# Side-chain substitutions in a minibinder against a leucine-binding domain protein

The target is a bacterial protein annotated as containing a leucine-binding protein domain. Its site combines a largely helical surface, bearing aromatic and aliphatic side chains, with neighboring strands and loops.

Target sequence: MKHRGWILPAIFSLIILFGASAQAQAPKEFKIGAILAMTGAGAWYGQVMSGGFLTAMDEINGKGGIDGIKFKAVVEDHQSGSGAAAISGFNKLVNVDKVPFSFTSFTAPTLSIVPVANEKHVLLLNGGAVGPKLVKASPYLFNNRMLAVMHGVGLIHRAKERGFTKMAALYWNDDAGIGTHKYVEPRWKAMGGTIVAAEAHPLGATDYKPYLSKIMAANPDFLALWQWSKDWGIAVKQAREMGFTKPIMGIEFTPDAAKLAGATADGYEAITDYFDPKGTDPWTQRFVANYKAKYKKEPEFYAANYYEGVYILAELIKKAKAKGGNWWNGKALRDALVEIKKFPSVYGGHIVFNPEDGTCRKKTALFVVKGGDRVFQKYMEIK

Starting binder, 65 residues: EMLESDMDPQDAIEFMAGFFQQWKKFGVELSKKSAKKILKSFHKQNPSISDKSMKKLKKKVLKDF

Co-folded model of the target and the binder:
């Protein structure tokens, strides 16, 4: 005689009770925090980064969200690098808005909020900041941007390929610029190179002549730029106007800075993340089309990073939800990231996180500027 | 001033109009005071945009706050 009614109802009932209770308390909206530069010299970054994540939110929410969960955003302004403004804005995100997840940007603002994020279990995703102190800064900080130290390593490998031995460097007088130079210096020396000049300057400086005069007097083989935003375009322009004819190499390309430099940017080499807005990957093409429809310009890799960050978050929510946990909880989202590690990328291929130190790996490339545009040369060997 | 115009003034205005349109559409919490502050900073960085054009953009952006 076959049993039909002896299935263990207590185990089944217990599972149903726990699942039902968890679902009854879950919100139908997910609030994404963001600490961005919305004012000051770096406001361009906040505009393009938020353009990126809002494009992804439009796509996801337009398809009904993640199992009915729709995204909303709360943005706080760190004023292009103010740690105090970042702390004030993040305290609001944590204590008033109660976000489980926040985007962050710029090195000093990011480092300023890390202690609170670690204490309050708020998952941070950084798609923009590059400072070396971000390596292993918190179990709750992950970087979906390769850090500047690795782009710097790529640059000195390129300099060695070109037979250069005498480096001059010009860099931001902050953790990102100074930290990149400190990381690169011993590695360049180990390759047989020398550093004949090293000049730190304020972010958003408009007059580089005092720094460049010292650099030119040192007679380098090339000038390395640990600069971001418009600064590299202004520095390149002034160097050429002063008669500096040697190669100039950097770790950023931004179309607006290249436009500012005009013809003086021709021959500038950039070792940076490889997002190709003309790439053949279907996801790349969809993102580019949707972004252009909203903003009337091609996205660059900063927009791509924050766009992709929303899709990463969507996968974390799906994973945490499937495990029956509180998917609106920063610890649950962090644990999901550590478990998955590898995500599809809007660049094409994948982005891979290192859970031990919060860094990621992506393809890095050499570009040369020609006629105001970056021209792909090759993938760079990092090491 | 090297940076009087990064973009054609009309293109810059269209970019910022698109920016605020997307913020409103997706429920980005933004006060009228914060929006005014962002617009002021934007004009400072794009000084080739006329006061008249900025007034038009500001009126269009802020009408629903």
């Amino acid at each position: 005689m076959k049993h039909r009614g002896w299935i263990l109802p207590a185990i089944f009932s217990l599972i149903i009770l726990f699942g039902a209770s968890a679902q009854a308390q879950a919100p139908k909206e997910f609030k994404i925090g963001a600490i961005l530069a919305m004012t000051g010299a770096g406001a361009w970054y906040g505009q393009v980064m938020s353009g990126g994540f809002l494009t992804a939110m439009d796509e996801i929410n337009g398809k009904g969200g993640i199992d009915g969960i729709k995204f909303k955003a709360v943005v706080e302004d760190h004023q292009s690098g103010s740690g105090a403004a970042a702390i004030s804005g993040f305290n609001k995100l944590v204590n008033v808005d109660k976000v489980p997840f926040s985007f962050t940007s710029f090195t000093a603002p990011t480092l300023s909020i890390v202690p609170v994020a670690n204490e309050k279990h708020v998952l941070l995703l950084n798609g923009g900041a590059v400072g070396p102190k971000l390596v292993k800064a918190s179990p709750y900080l992950f970087n979906n941007r390769m850090l500047a130290v690795m782009h710097g390593v790529g640059l000195i490998h390129r300099a060695k390929e070109r037979g250069f031995t005498k480096m001059a460097a010009l860099y931001w007088n902050d953790d990102a610029g100074i930290g990149t130079h400190k990381y690169v210096e011993p590695r360049w020396k180990a390759m047989g190179g020398t550093i004949v000049a090293a000049e730190a300057h304020p972010l958003g400086a408009t007059d580089y002549k005092p720094y460049l005069s010292k650099i030119m007097a040192a007679n380098p083989d090339f000038l390395a730029l640990w600069q971001w935003s418009k600064d590299w375009g202004i520095a390149v322009k002034q160097a050429r106007e002063m008669g500096f004819t040697k190669p100039i190499m950097g770790i950023e390309f931004t179309p607006d800075a290249a436009k500012l430099a005009g013809a003086t940017a021709d021959g500038y080499e950039a070792i940076t993340d490889y997002f190709d807005p003309k790439g053949t990957d279907p996801w790349t093409q969809r993102f580019v089309a949707n972004y252009k429809a909203k903003y009337k310009k091609e996205p660059e890799f900063y927009a791509a990073n924050y766009y992709e960050g929303v899709y990463i978050l969507a996968e974390l929510i799906k994973k945490a939800k499937a495990k029956g946990g509180n998917w609106w909880n920063g610890k649950a989202l962090r644990d999901a990231l550590v478990e998955i590690k590898k995500f599809p990328s809007v660049y094409g291929g994948h982005i891979v996180f290192n859970p031990e130190d919060g860094t990621c790996r992506k393809k890095t490339a050499l570009f040369v500027v020609k006629g105001g545009d970056r021209v792909f040369q090759k993938y760079m060997e990092i090491k | 001033e090297m940076l009087e115009s990064d973009m054609d003034p009309q293109d810059a205005i269209e970019f910022m109009a698109g920016f605020f349109q997307q913020w409103k559409k997706f429920g980005v919490e933004l006060s009228k005071k914060s929006a005014k502050k962002i617009l002021k900073s934007f004009h400072k960085q794009n000084p080739s945009i006329s006061d008249k054009s900025m007034k038009k953009l500001k009126k269009k952006v802020l009408k629903d706050f």

Every structure and every verdict on binding here comes from computation rather than experiment.

At the outset, the binder's first helix lies against target Met38, Gln47, Leu54 and Tyr295, while its second reaches the target loop at Thr39 and Gly40. Each round modifies the template, meaning the best design so far, and is judged against it. All substitutions are in the binder.

## Round 1: F19L

F19L, in the first helix, is computed to be favorable and enters the template. Phe19 rests on target Met38 and Gln47; leucine keeps Gln47 and trades Met38 for Tyr295. Binder Phe15 also picks up target Val48, although binder Trp23 leaves target Val75. A smaller hydrophobic side chain may let the helix settle more comfortably.

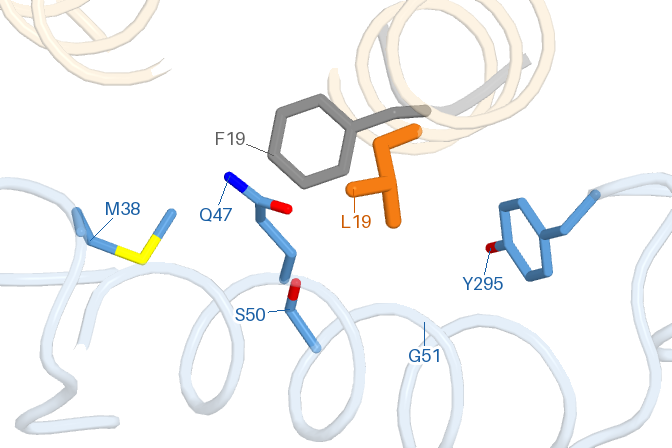
F19L near target Met38, Gln47 and Tyr295, with the old side chain in gray, the new one in orange and target residues in blue. Throughout, dashed lines are the polar contacts of just the one model drawn; the discussion ignores those that don't recur across predictions.

## Round 2: F15S

One helical turn away, F15S is computed to be unfavorable, so Phe15 stays. Its ring spans target Gln47, Val48, Tyr295 and Lys297, whereas the serine variant cannot be placed reliably on the target. Serine probably offers too little nonpolar surface to bridge these residues.

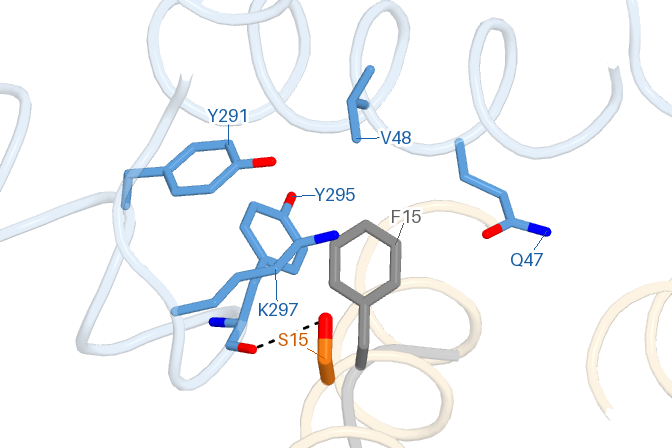
F15S beside target Gln47, Val48, Tyr295 and Lys297.

## Round 3: L19Q

L19Q is computed to be strongly unfavorable and is dropped. Leu19 lies against target Gln47 and Tyr295, but with glutamine no dependable binding arrangement emerges. The two side chains are similar in size, so the likely cost is burying an amide without suitable hydrogen-bond partners.

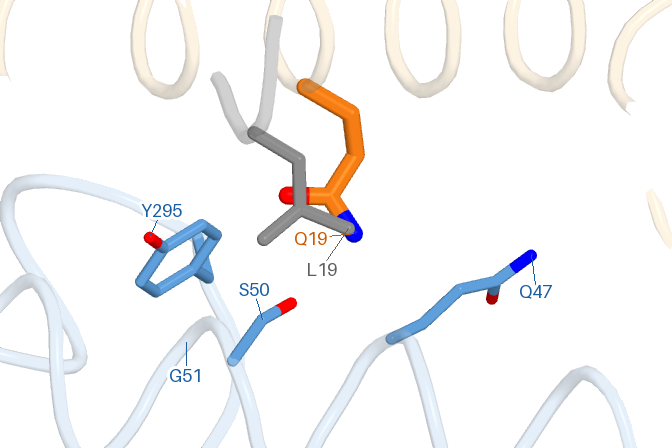
L19Q among target Gln47, Ser50, Gly51 and Tyr295.

## Round 4: F15L/K37Y

Changing both helices with F15L/K37Y is computed to be strongly unfavorable, and the template stands. Binder Lys37 only grazes target Thr39, while Phe15 is well embedded in the interface; the variant's placement is too uncertain to describe new contacts. Loss of the ring is a plausible cause, but Tyr37 could also contribute.

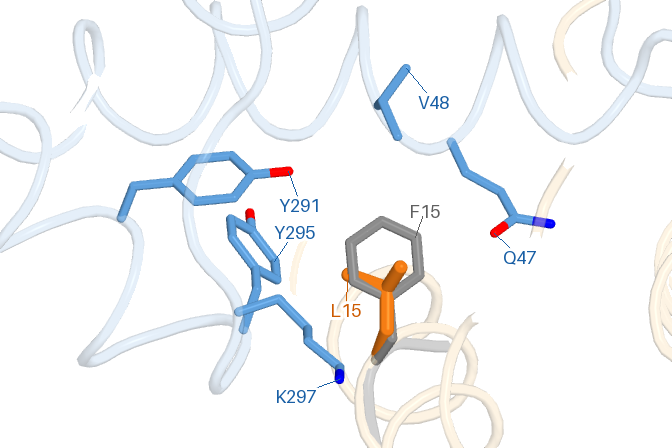
F15L with target Gln47, Val48, Tyr291 and Tyr295.

## Round 5: A12K/Q45F

The pair A12K/Q45F is computed to be favorable, and both substitutions are carried forward. In the first helix, Ala12 has no consistent partner, while Lys12 reaches target Trp44, perhaps laying its methylene chain against the indole. In the second, Gln45 touches target Ala41, and Phe45 covers Gly40 as well. Such small residues leave backbone exposed, which can suit a flat ring.

Binder Met7 also gains target Trp44, and binder Glu1 meets target Phe301 and forms a salt bridge with Arg374. The benefit cannot be assigned to either substitution alone.

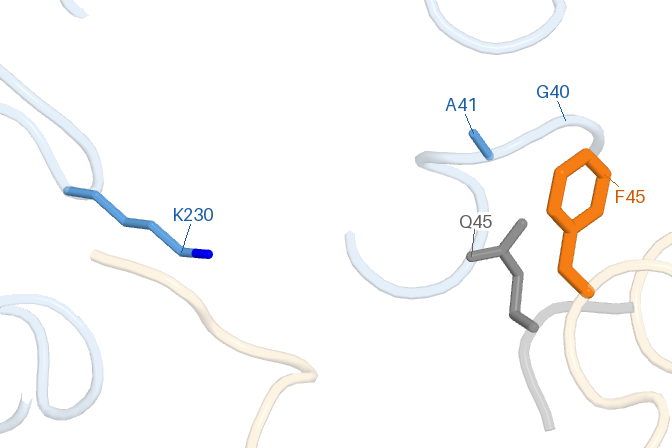
Q45F near target Gly40, Ala41 and Lys230.

## Round 6: L3Y/K25A

L3Y/K25A is computed to be unfavorable, and neither change is kept. In the binder's N-terminal loop, Leu3 nestles among target Trp44, Val48, Glu300 and Tyr302. Tyrosine exchanges these for target Phe301 and a backbone hydrogen bond to Tyr45. In the first helix, Ala25 leaves nothing in place of the Lys25 salt bridge to target Asp58. Either loss could explain the result.

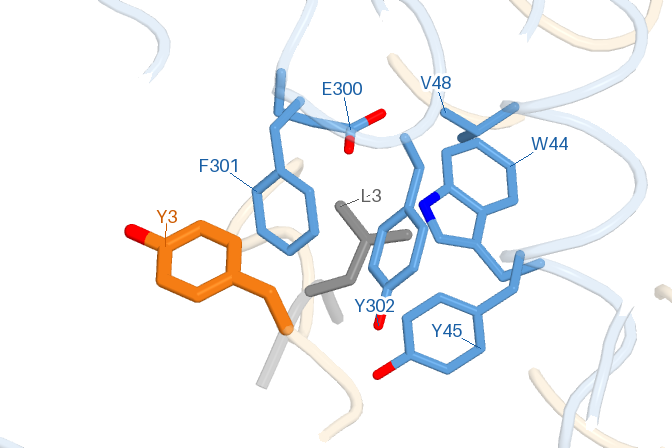
L3Y among target Trp44, Tyr45, Val48, Phe301 and Tyr302.

## Round 7: F45L

Taken alone, F45L is computed to be unfavorable, leaving Phe45 in the template. Both side chains touch target Gly40 and Ala41, so the local contacts do not explain the difference, though a ring may cover the loop better. Farther away, binder Glu1 loses target Phe301 and Arg374, and new contacts from binder Met2 and Val28 apparently do not compensate.

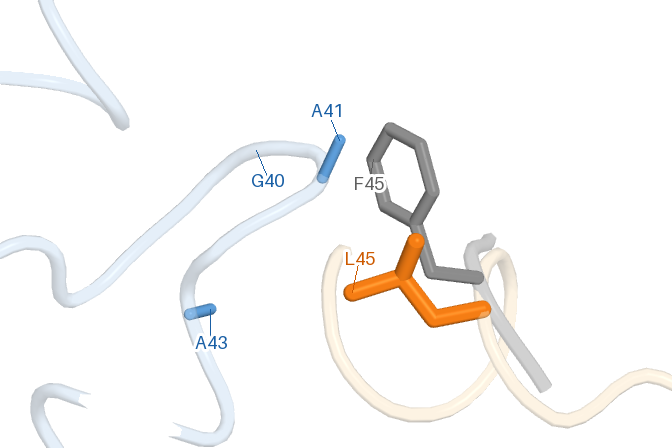
F45L beside target Gly40, Ala41 and Ala43.

## Round 8: Q22N

Shortening a first-helix amide with Q22N is computed to be unfavorable, and Gln22 is retained. Glutamine lies against target Leu54, Lys294 and Tyr295, which asparagine only brushes. Binder Glu1 also loses target Phe301, and binder Phe26 loses target Asn61. Looser packing and asparagine's poorer fit to a helix may both matter.

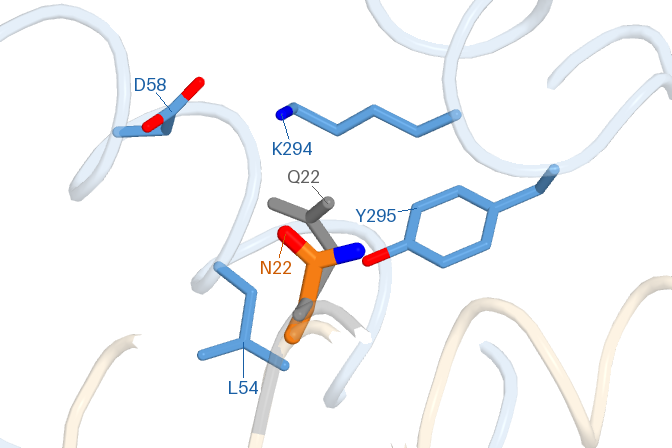
Q22N near target Leu54, Lys294 and Tyr295.

## Round 9: E1K/L19Y

E1K/L19Y is computed to be strongly unfavorable and is discarded. Reversing the N-terminal residue's charge removes its contact with target Phe301 and its salt bridge to Arg374. Tyr19 keeps target Gln47 but swaps Ser50 and Tyr295 for Met38, much like the original phenylalanine. This fits a preference for leucine over a ring, although the two effects are not separated.

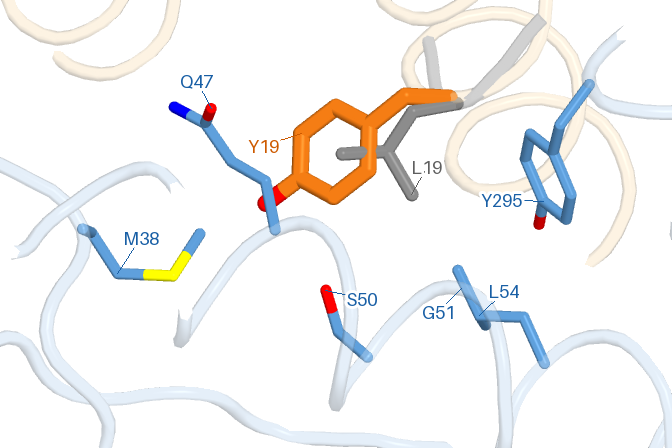
L19Y with target Met38, Gln47, Ser50 and Tyr295.

## Round 10: F15I/E29D

Together, F15I/E29D are computed to be strongly unfavorable, so the template is unchanged. Phe15 by now contacts target Trp44, Gln47, Val48, Tyr291 and Tyr295; isoleucine reaches only Trp44 and Lys297. In the binder's connecting loop, Glu29 forms a salt bridge with target Lys31, touches Val74 and shares a backbone hydrogen bond with Ala73, despite the like charge of nearby target Asp97. The shorter aspartate holds none of these contacts. The binder shifts as a whole, and either substitution could be responsible.

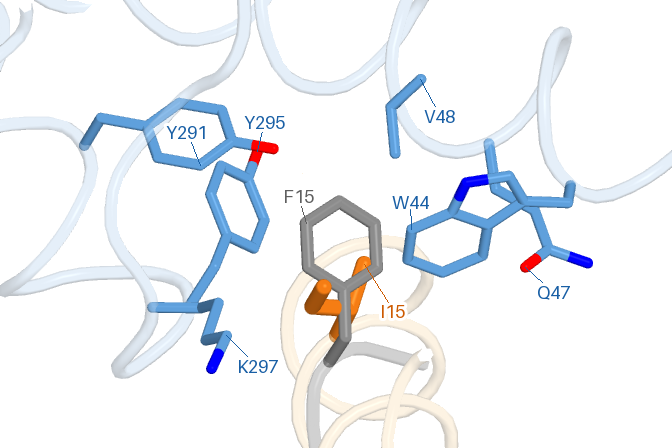
F15I among target Trp44, Gln47, Val48, Tyr295 and Lys297.

## Round 11: S34R

In the second helix, S34R is computed to be favorable and joins the template. Serine makes no lasting contact, whereas arginine hydrogen-bonds to the backbone of target Val75 and forms a salt bridge with Glu76. Its length and positive charge appear to secure this strand, outweighing the lost contact between binder Leu19 and target Tyr295.

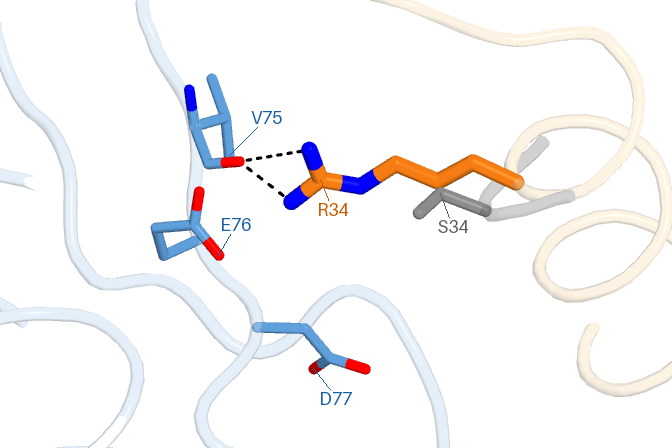
S34R beside target Val75, Glu76 and Asp77.

## Round 12: W23F/F26N

Trimming two first-helix side chains with W23F/F26N is computed to be favorable, and both are adopted. Trp23 touches target Met38 and Val75, while Phe23 turns to Leu54. Phe26 covers target Leu54, Met57, Asp58 and Asn61; Asn26 keeps Met57 and Asp58 and hydrogen-bonds to the latter.

The backbone hydrogen bond with target Ala73 passes from binder residue 26 to Glu29, and binder Leu19 regains target Tyr295. The pair may match the surface better, with a ring against leucine and an amide beside the acid, but neither is tested alone.

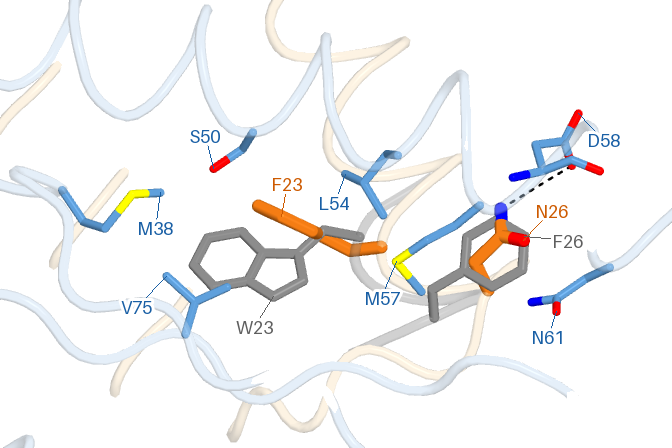
W23F/F26N with target Met38, Leu54, Met57, Asp58 and Val75.

## Round 13: Q22S

Q22S is computed to be roughly neutral, and the template keeps Gln22. Serine still touches target Leu54 and replaces packing against Lys294 and Tyr295 with a hydrogen bond to Tyr295. Meanwhile, binder Asn26 loses its hydrogen bond to target Asp58, and binder Lys25 approaches the like charge of target Lys294. These effects may cancel. Since serine is tolerated, length alone cannot explain the asparagine result.

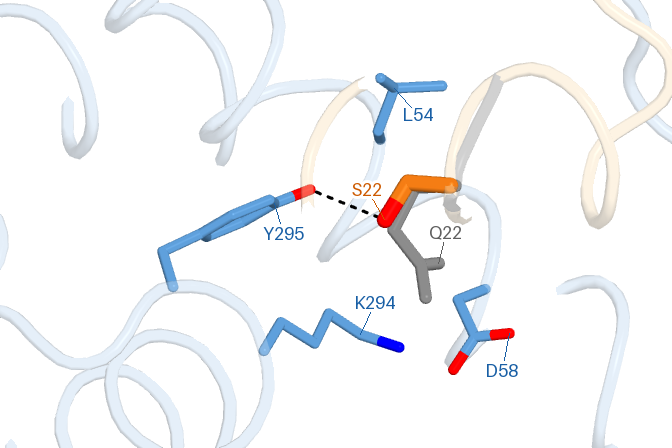
Q22S near target Leu54, Asp58, Lys294 and Tyr295.

## The final design: A12K/F19L/W23F/F26N/S34R/Q45F

The best design is the template from round 12. It is computed to be far more favorable than the start, and its interface is predicted with confidence.

Final sequence: EMLESDMDPQDKIEFMAGLFQQFKKNGVELSKKRAKKILKSFHKFNPSISDKSMKKLKKKVLKDF

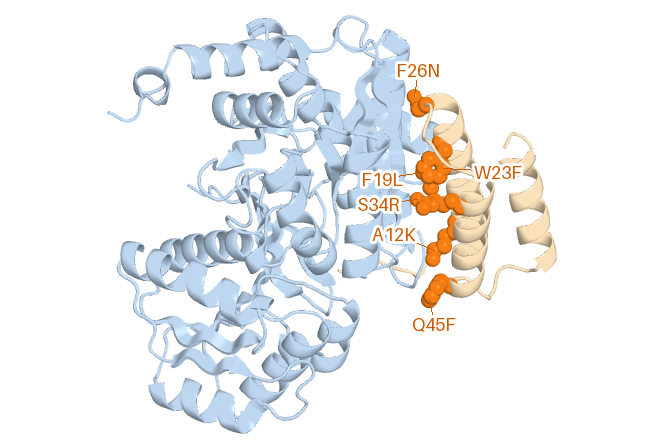
The whole final complex, with the target in pale blue, the binder in pale orange and side chains that differ from the start as orange spheres.

## What this target wants from a binder

The predictions favor a nonpolar core on the binder's first helix: an aromatic Phe15 bridging target Trp44, Val48 and Tyr295, and a compact Leu19 beside target Gln47. Position 22 accepts glutamine or serine. On the second helix, they favor a long, positive Arg34 at target Glu76 and a flat Phe45 over target Gly40 and Ala41.

Paired substitutions give less direct support for binder Leu3 and Lys12 around target Trp44, binder Phe23 on target Leu54, binder Lys25 and Asn26 at target Asp58, and binder Glu29 along the strand at target Ala73.

The predictions argue against serine at binder position 15, glutamine at 19, asparagine at 22 and leucine at 45. Aliphatic residues at 15 and tyrosine at 19 also look risky, though each appears only alongside another substitution.